Biochemist: Let's work through a nanobody against a LuxR-family transcriptional regulator from Truepera, a protein that may be shown here as only one domain. Numbering is sequential along each chain.
Target sequence: MHVWVFSDVRLLQRGLIELVTHLGFTAHAIHTPEVEVALWHLKRTAPPFPPPPPLPTLALFSGTEDDVIRLLQRGYRGYLSPQDDDAQLFKALQALRRGEIWASRELLTRTIGSLSTPQLTEREREVLGLLAQGLSNRAIGERLGISERTVKTHVANLFDKFGVRTRLELAAQVQP
Starting nanobody: EVQLVESGGGLVQAGGSLRLSCVASGIDISDNLMAWYRQPPGNERDWVATINPSYIQYADSVKGRFTVSRDNAKNTLYLQMNSLEPEDTATYYCWDSYDDIWGQGTLVTVSS

Predicted structure:
């Protein structure tokens, strides 16, 4: 397996390359056409995180469970703590090569739950907020300075995005 | 002291071009993973582009219009922005992953 190993911490970069080589993989310090997975050490401990490269990427960093969730949402396919051992690193890299995600089941469930919220346009968000207050489509249109027909279009898009069939179900989506 | 200083922002008409600069001092950025981010008015900071010595990646919204580059002799990161649209209006920040530092930002305003 060809692994792209990246860290901005120079001594850690060299140490990770040596460790990956010791595990029996071919470590690359730079992105090459042969690389199949990436191991990226992230010194950054807070969002916004950069997206991973367009290959399965294992994030190595010390952070909170919420930070791990945000990394997984950003498209990283796995997480390791610096406290994990080399057997865990070996298994994680193999799992990523197979197209699997390396994270605890609990973190995956929380990550998927966080992604269930549809991406809304600014106008859709405004319509949803007023709809949740109980305003009719006409009243929403008057408040936002748009036609009732335009409001109906936004409401239809919201139904599709949330996968619901009733106004009451849609309104429940904005409840804490 | 370690600093990133962005410049080159300003007012430009739609379809125009700007070149942003991010000058680093107190740190050598030559082999670092660097990124450009932007924060549209009233919105969260969005990723624009990432560069390291072997890899460049762009957000879909800017791909083909923006080009990131690095001049190691000047310790400077660039963002060439072409075919600017009103939606590109934002404060643009450079970020260095090595020290996890941000510049102060430079405002780009694209008018119709």
């Amino acid at each position: 397996m060809h692994v792209w190993v990246f860290s901005d911490v120079r001594l850690l970069q060299r140490g990770l390359i040596e460790l990956v080589t010791h595990l029996g993989f071919t470590a690359h310090a730079i992105h090459t056409p042969e690389v199949e997975v990436a191991l990226w050490h992230l010194k950054r401990t807070a969002p916004p995180f950069p997206p991973p490269p367009p290959l399965p990427t294992l994030a190595l960093f010390s952070g909170t469970e919420d930070d791990v969730i945000r990394l997984l949402q950003r498209g990283y396919r796995g997480y390791l703590s610096p406290q994990d051992d080399d057997a865990q690193l070996f298994k994680a890299l193999q799992a990523l090569r197979r197209g699997e995600i390396w994270a605890s089941r609990e973190l995956l469930t929380r990550t998927i739950g966080s992604l269930s919220t549809p991406q809304l346009t600014e106008r859709e968000r405004e319509v949803l907020g007023l709809l949740a207050q109980g305003l009719s489509n006409r009243a929403i249109g008057e408040r936002l300075g748009i036609s009732e027909r335009t409001v109906k279009t936004h409401v239809a898009n919201l139904f599709d995005k949330f996968g619901v069939r009733t106004r009451l179900e849609l309104a429940a989506q904005v409840q804490p | 002291e370690v600093q990133l200083v962005e410049s080159g922002g300003g007012l430009v008409q739609a379809g125009g071009s700007l070149r942003l600069s991010c000058v680093a001092s107190g740190i050598d950025i030559s082999d670092n993973l660097m990124a450009w981010y932007r924060q549209p008015p009233g919105n969260e900071r969005d990723w624009v582009a990432t560069i390291n010595p072997s890899y460049i990646q762009y957000a879909d919204s800017v791909k083909g219009r923006f080009t990131v580059s690095r001049d190691n002799a000047k310790n400077t990161l660039y963002l060439q922005m072409n075919s600017l649209e009103p939606e590109d209006t934002a404060t643009y920040y450079c970020w260095d992953s090595y020290d996890d530092i941000w510049g102060q930002g430079t405002l780009v305003t694209v008018s119709s």
How does the starting design sit?

Structural biologist: In the model, it covers a greasy patch on the target, W4, F6 and W40, and the proline-rich loop from P48 to P54. Binder L33 in CDR1 lies against F6 and W40, while Y55 in CDR2 covers W4, P53 and P54. Framework residues Y37, W47 and W102 hold the proline loop. CDR3 handles the polar edge: S97 hydrogen-bonds to the target's D8, D99 forms a salt bridge with K43, and D100 rests on R44. Bear in mind that the structures are models, and that every effect on binding we discuss is a computed estimate, not a laboratory measurement.

Biochemist: Start with Y55Q+Y98W. Y55 covers the target's W4, P53 and P54. Y98, in CDR3, packs on D8 and makes backbone hydrogen bonds to D8 and K43. If these replacements were the only difference from the reference, would binding stay the same?

Structural biologist: No, it is predicted to fall sharply, so the starting design stays the reference. The model finds no reliable placement for either new side chain. Glutamine gives up an aromatic ring that suits tryptophan and proline, which may contribute, but the pair can't be separated here.

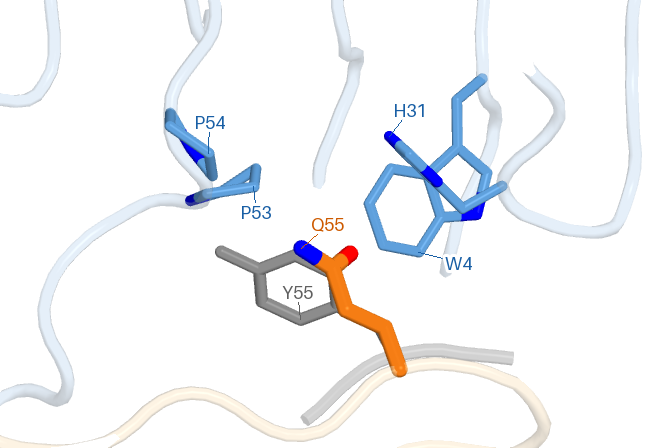
Close-up of Y55Q laid onto the earlier design's pose, with the old side chain in gray, the new one in orange and the target's W4, H31, P53 and P54 in blue. Dashes in these pictures mark polar contacts in a single prediction; the text follows the consensus of the predictions, so the two can differ.

Biochemist: Next, D31S+S97T. D31, in CDR1, only grazes the target's R10, and S97 hydrogen-bonds to D8. Is binding diminished in this mutant?

Structural biologist: Yes, strongly diminished by prediction, and the reference is unchanged. The mutant has no dependable modelled pose. Threonine keeps serine's hydroxyl but adds bulk, which may be unwelcome beside D8. Losing D31's negative charge could matter too, and this mutant can't say which counts.

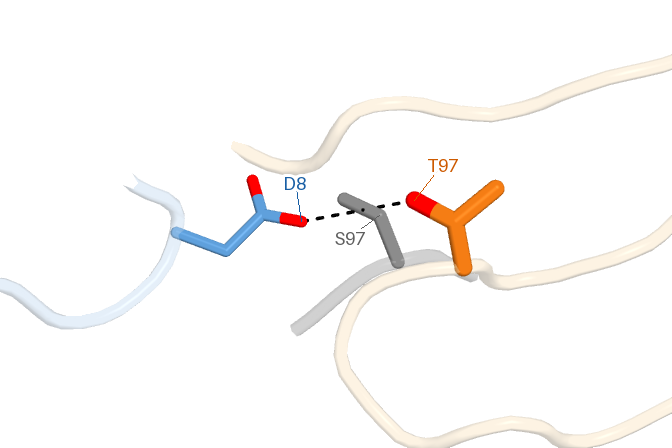
Close-up of S97T beside the target's D8.

Biochemist: Now L33I+S97G. L33 packs on the target's F6 and W40, and S97 again bonds to D8. Compared with the reference, is binding improved?

Structural biologist: No, predicted binding declines by a wide margin, and the reference stands. Neither new residue can be placed with confidence. Glycine has no side chain to replace serine's hydrogen bond, a likely cost, though isoleucine's different shape may also contribute.

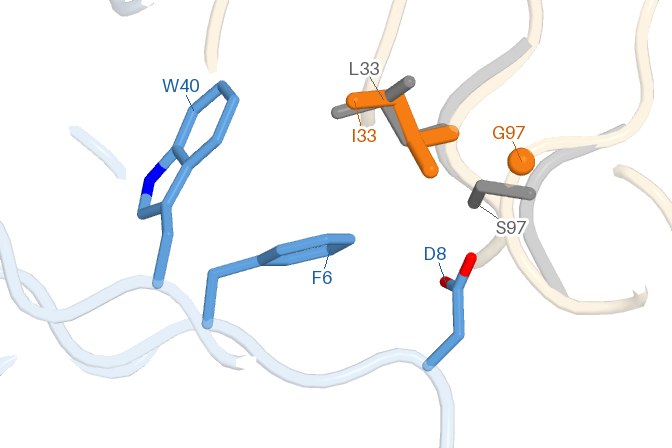
Close-up of L33I and S97G laid onto the earlier design's pose, near the target's F6, D8 and W40.

Biochemist: Then N52Y+Y98K. N52, in CDR2, merely brushes the target's W4. Y98 packs on D8, with backbone bonds to D8 and K43. How well does this mutant bind?

Structural biologist: Probably better than before, according to the prediction, so both replacements are carried into a new reference. Y52 now packs on W4 and F6, while K98 keeps only the backbone bond to K43. Elsewhere, S54 loses its bond to the backbone of H31, and Y55 loses P54. The added aromatic surface on W4 and F6 is a plausible reason, but the two replacements arrive together.

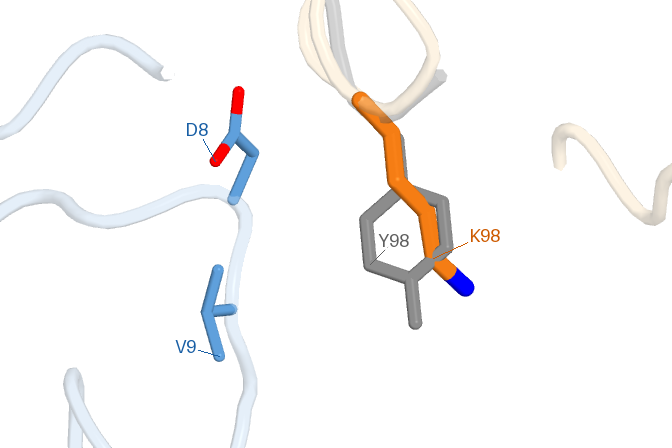
Close-up of Y98K near the target's D8 and V9.

Biochemist: On that new reference, take D100N. D100, in CDR3, now packs on the target's T45. Is this mutant likely to gain or lose affinity?

Structural biologist: Likely to lose some, by prediction, so D100 stays. N100 still packs on T45 and even adds a hydrogen bond to it, and L33 gains a backbone bond to D8. Y52, however, no longer packs on F6. Removing a negative charge near the target's K43 and R44 may also cost something.

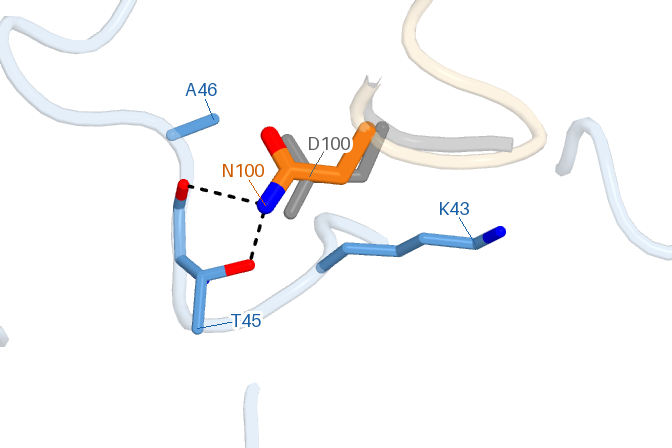
Close-up of D100N, with the old binder laid onto the new pose, near the target's K43, T45 and A46.

Biochemist: L33E+S97G puts a charge where L33 meets the target's F6 and W40, and removes the side chain that bonds to D8. Keep, cut or indifferent?

Structural biologist: Cut; predicted binding worsens greatly, and the reference holds. The model settles on no trustworthy pose. A charged glutamate is a poor match for two aromatic residues, and glycine can't replace serine's bond, so either change could be to blame.

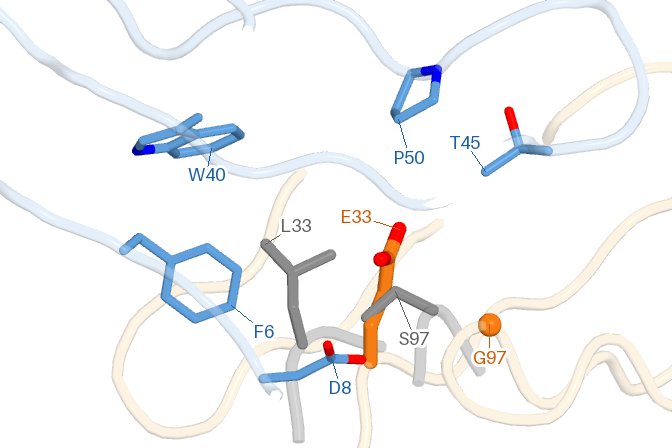
Close-up of L33E and S97G near the target's F6, D8, W40, T45 and P50.

Biochemist: Here is Y55Q by itself. Y55 currently packs on the target's W4, H31 and P53. If that were the only difference from the reference, would binding be the same?

Structural biologist: No, a large drop is predicted, and Y55 remains. Q55 has no confidently modelled contacts. With no second replacement to share the blame, this points to position 55 itself: a polar, non-aromatic side chain appears to suit W4 and the prolines badly.

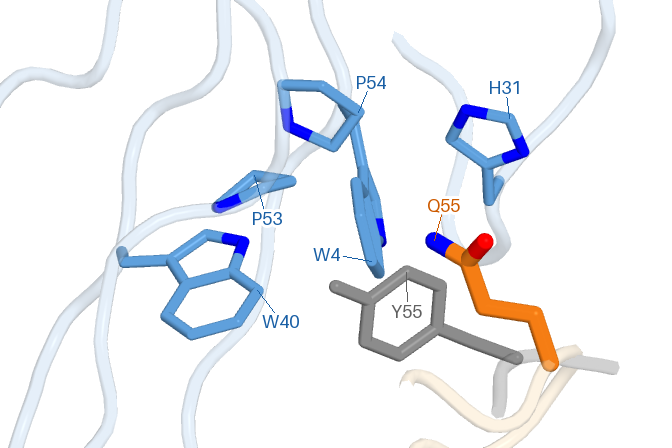
Close-up of Y55Q laid onto the earlier design's pose, near the target's W4, H31, W40, P53 and P54.

Biochemist: Y52F+D100N pairs the loss of a hydroxyl with the loss of a charge. Y52 packs on the target's W4 and F6, and D100 on T45. Is binding diminished?

Structural biologist: No, it's predicted to be about level, so the reference doesn't change. F52 packs on W4, F6 and now W40, while N100 only skims R44, T45 and A46. As D100N alone is predicted to be worse, phenylalanine's extra aromatic contact may offset that loss. Y52F by itself remains untested.

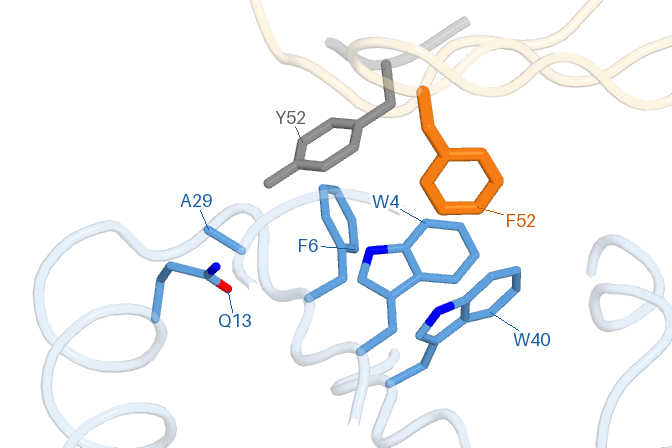
Close-up of Y52F near the target's W4, F6, Q13, A29 and W40.

Biochemist: Y55F also removes just a hydroxyl. Y55 packs on the target's W4, H31 and P53. Does this mutant improve on the reference?

Structural biologist: Yes, by a large predicted margin, and F55 joins the reference. It packs on W4, H31, P53 and also P54. Meanwhile, D100 leaves T45 and forms a salt bridge with R44. A less polar ring probably suits this surface of tryptophan and prolines better.

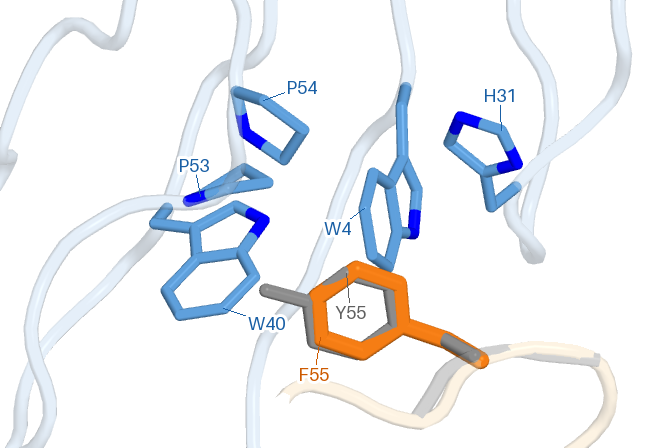
Close-up of Y55F, with the old binder laid onto the new pose, near the target's W4, H31, W40, P53 and P54.

Biochemist: D100Y would replace the residue that now packs on the target's R44 and forms a salt bridge with it. How well would the mutant bind?

Structural biologist: Probably much less well, on the model's estimate, so D100 stays. Y100 has no reliable modelled position. Tyrosine brings an aromatic ring but no negative charge to pair with R44, which is the likeliest cost.

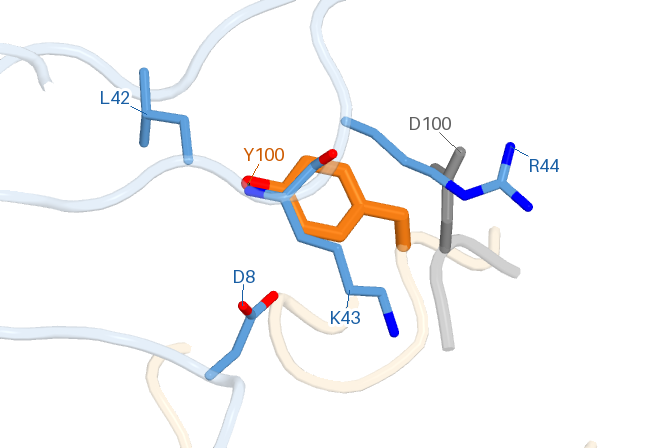
Close-up of D100Y near the target's D8, L42, K43 and R44.

Biochemist: L33V is a small trim where L33 packs on the target's F6 and W40. Does it look likely to gain or lose affinity?

Structural biologist: Likely to lose a great deal, by prediction, and L33 is retained. The model offers no firm pose. Valine is smaller, so it may fill the space against those two aromatic residues less well.

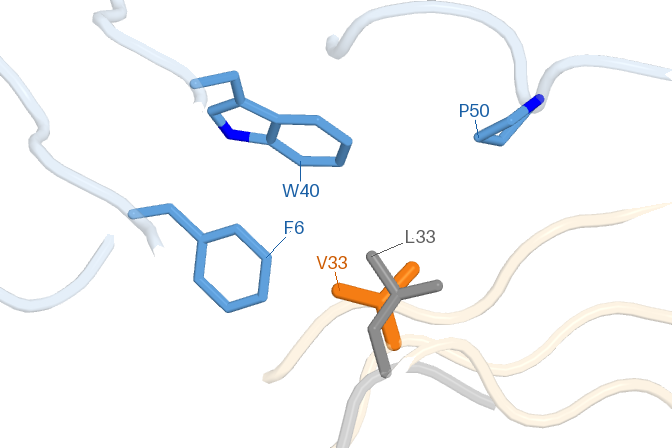
Close-up of L33V near the target's F6, W40 and P50.

Biochemist: Consider Q57Y+D100G. Q57, in CDR2, hydrogen-bonds to the backbone of the target's P52, while D100 holds R44 through packing and a salt bridge. Keep, cut or indifferent?

Structural biologist: Cut; binding is predicted to worsen, and the reference remains. Y57 actually packs widely, on W40 and P51 to P54, and bonds to the backbone of P51. But G100 has no steady contact, the pose shifts, and F55 loses the target's P53, while the binder's own P53 gains I30. The missing salt bridge may outweigh the new packing, though the pair leaves that open.

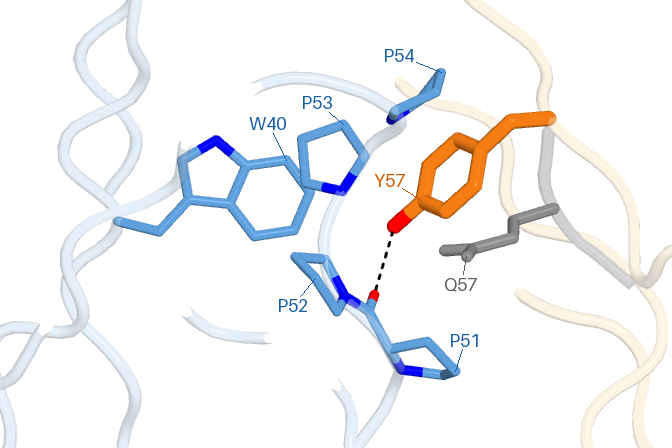
Close-up of Q57Y near the target's W40, P51, P52, P53 and P54.

Biochemist: T50D+P53T changes two lightly engaged CDR2 residues: binder T50 grazes the target's P50, and binder P53 grazes I30. If these were the only differences, would binding hold?

Structural biologist: No, it is expected to fall steeply, so neither is adopted. Yet T53 packs on I30, Q57 bonds to the backbone of P51, and K98 gains a backbone bond to D8. D50 just skims the target's P50 and P51. The listed contacts don't explain the loss; a charge set against prolines is one possible cause.

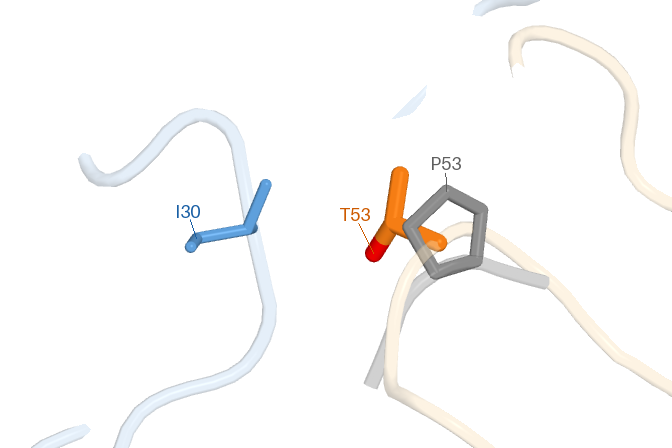
Close-up of P53T near the target's I30.

Biochemist: S97D swaps the serine that hydrogen-bonds to the target's D8 for an acid. Is binding diminished?

Structural biologist: Yes, severely, by prediction, and S97 stays. D97 can't be placed with confidence. Two negative charges would face each other here, so repulsion is a reasonable inference.

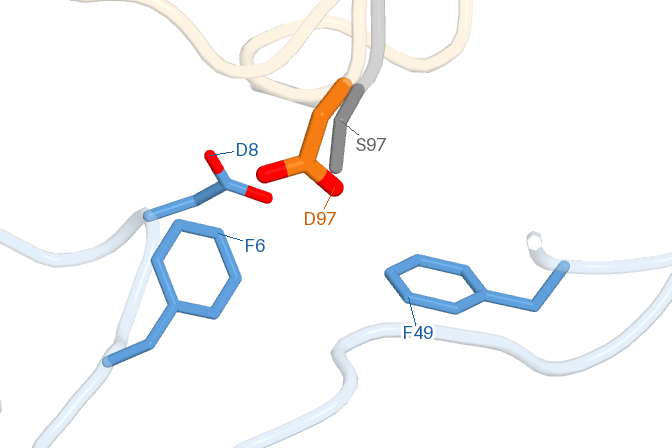
Close-up of S97D laid onto the earlier design's pose, near the target's F6, D8 and F49.

Biochemist: What about P53D+D99Y? Binder P53 grazes the target's I30, and D99 now barely reaches K43, its salt-bridge partner in the starting model. Is this an improvement on the reference?

Structural biologist: Yes, binding is predicted to improve, and both replacements enter the reference. D53 packs on I30, whereas Y99 finds no steady contact. That modest change doesn't fully explain the gain, and neither replacement can claim it alone.

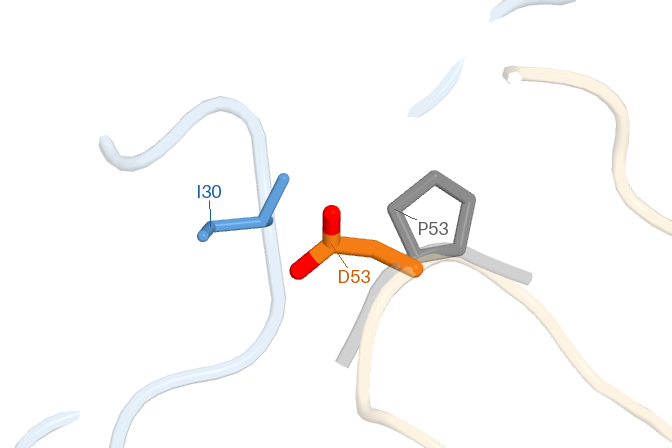
Close-up of P53D near the target's I30.

Biochemist: Y52T+S97G strips down two contact residues. Y52 packs on the target's W4, F6 and I30 and bonds to the backbone of A29; S97 bonds to D8. How well does this mutant bind?

Structural biologist: Probably far less well than the reference, which the prediction leaves in place. T52 reaches only F6, and G97 just skims D8 and K43. The pose shifts: S54 gains I30 and a bond to the backbone of H31, but D53 loses I30. Losing tyrosine's ring and serine's hydrogen bond are both likely costs.

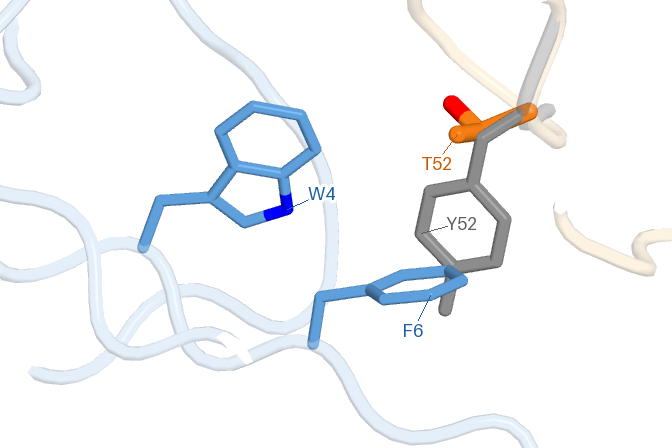
Close-up of Y52T, with the old binder laid onto the new pose, near the target's W4 and F6.

Biochemist: And T50D alone, where T50 lightly touches the target's P50? Is it likely to gain or lose affinity?

Structural biologist: Likely to lose a lot, by prediction, so T50 stays. No dependable pose emerges. This isolates the replacement: aspartate alone is enough for a large predicted loss, perhaps because its charge sits poorly beside the prolines.

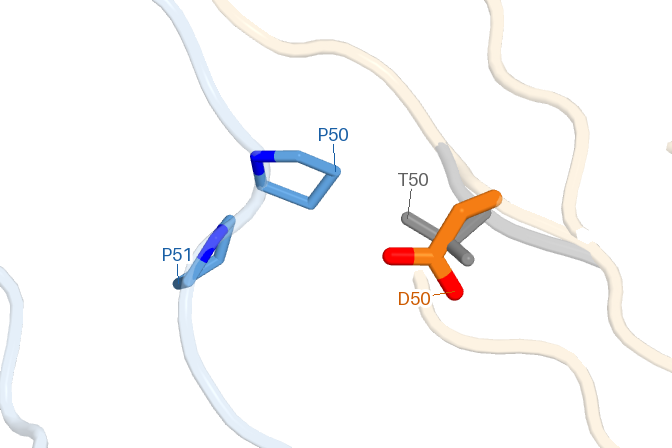
Close-up of T50D laid onto the earlier design's pose, near the target's P50 and P51.

Biochemist: So which design finishes as the best?

Structural biologist: The reference carrying N52Y, Y98K, Y55F, P53D and D99Y, with binding predicted to be far better than the starting design's.
Final design: EVQLVESGGGLVQAGGSLRLSCVASGIDISDNLMAWYRQPPGNERDWVATIYDSFIQYADSVKGRFTVSRDNAKNTLYLQMNSLEPEDTATYYCWDSKYDIWGQGTLVTVSS

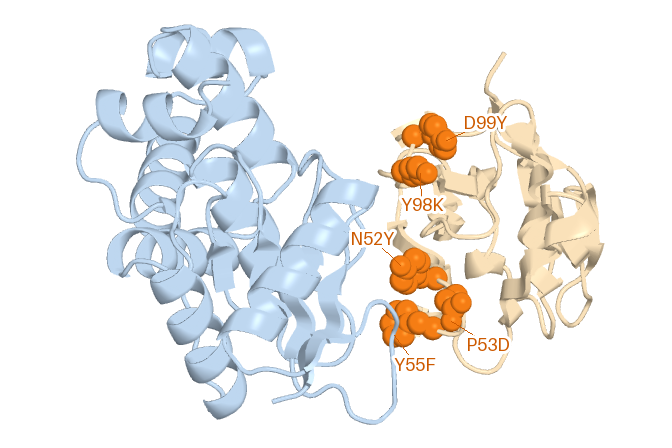
The whole final complex, with the target in pale blue, the binder in pale orange and the side chains that differ from the start as orange spheres.

Biochemist: What does this target want from a binder?

Structural biologist: The predictions favor aromatic side chains in CDR2 over W4 and the proline loop. At 55, phenylalanine beats tyrosine, and glutamine fails. At 52, tyrosine or phenylalanine looks suitable and threonine doesn't, though each was tested alongside another replacement.

Leucine is favored at 33, against F6 and W40. Valine alone fails there, as do isoleucine and glutamate in pairs. Serine is favored at 97, facing D8: aspartate alone is strongly disfavored, and threonine and glycine fare badly in combinations. At 100, keep aspartate near R44. Asparagine and tyrosine each lose on their own, although asparagine breaks even alongside Y52F.

Avoid aspartate at 50, beside the prolines. Aspartate at 53 and tyrosine at 99 are favored only as a pair, and lysine at 98 only together with Y52. Y37, W47 and W102 hold the proline loop in the model, but no replacement tests them.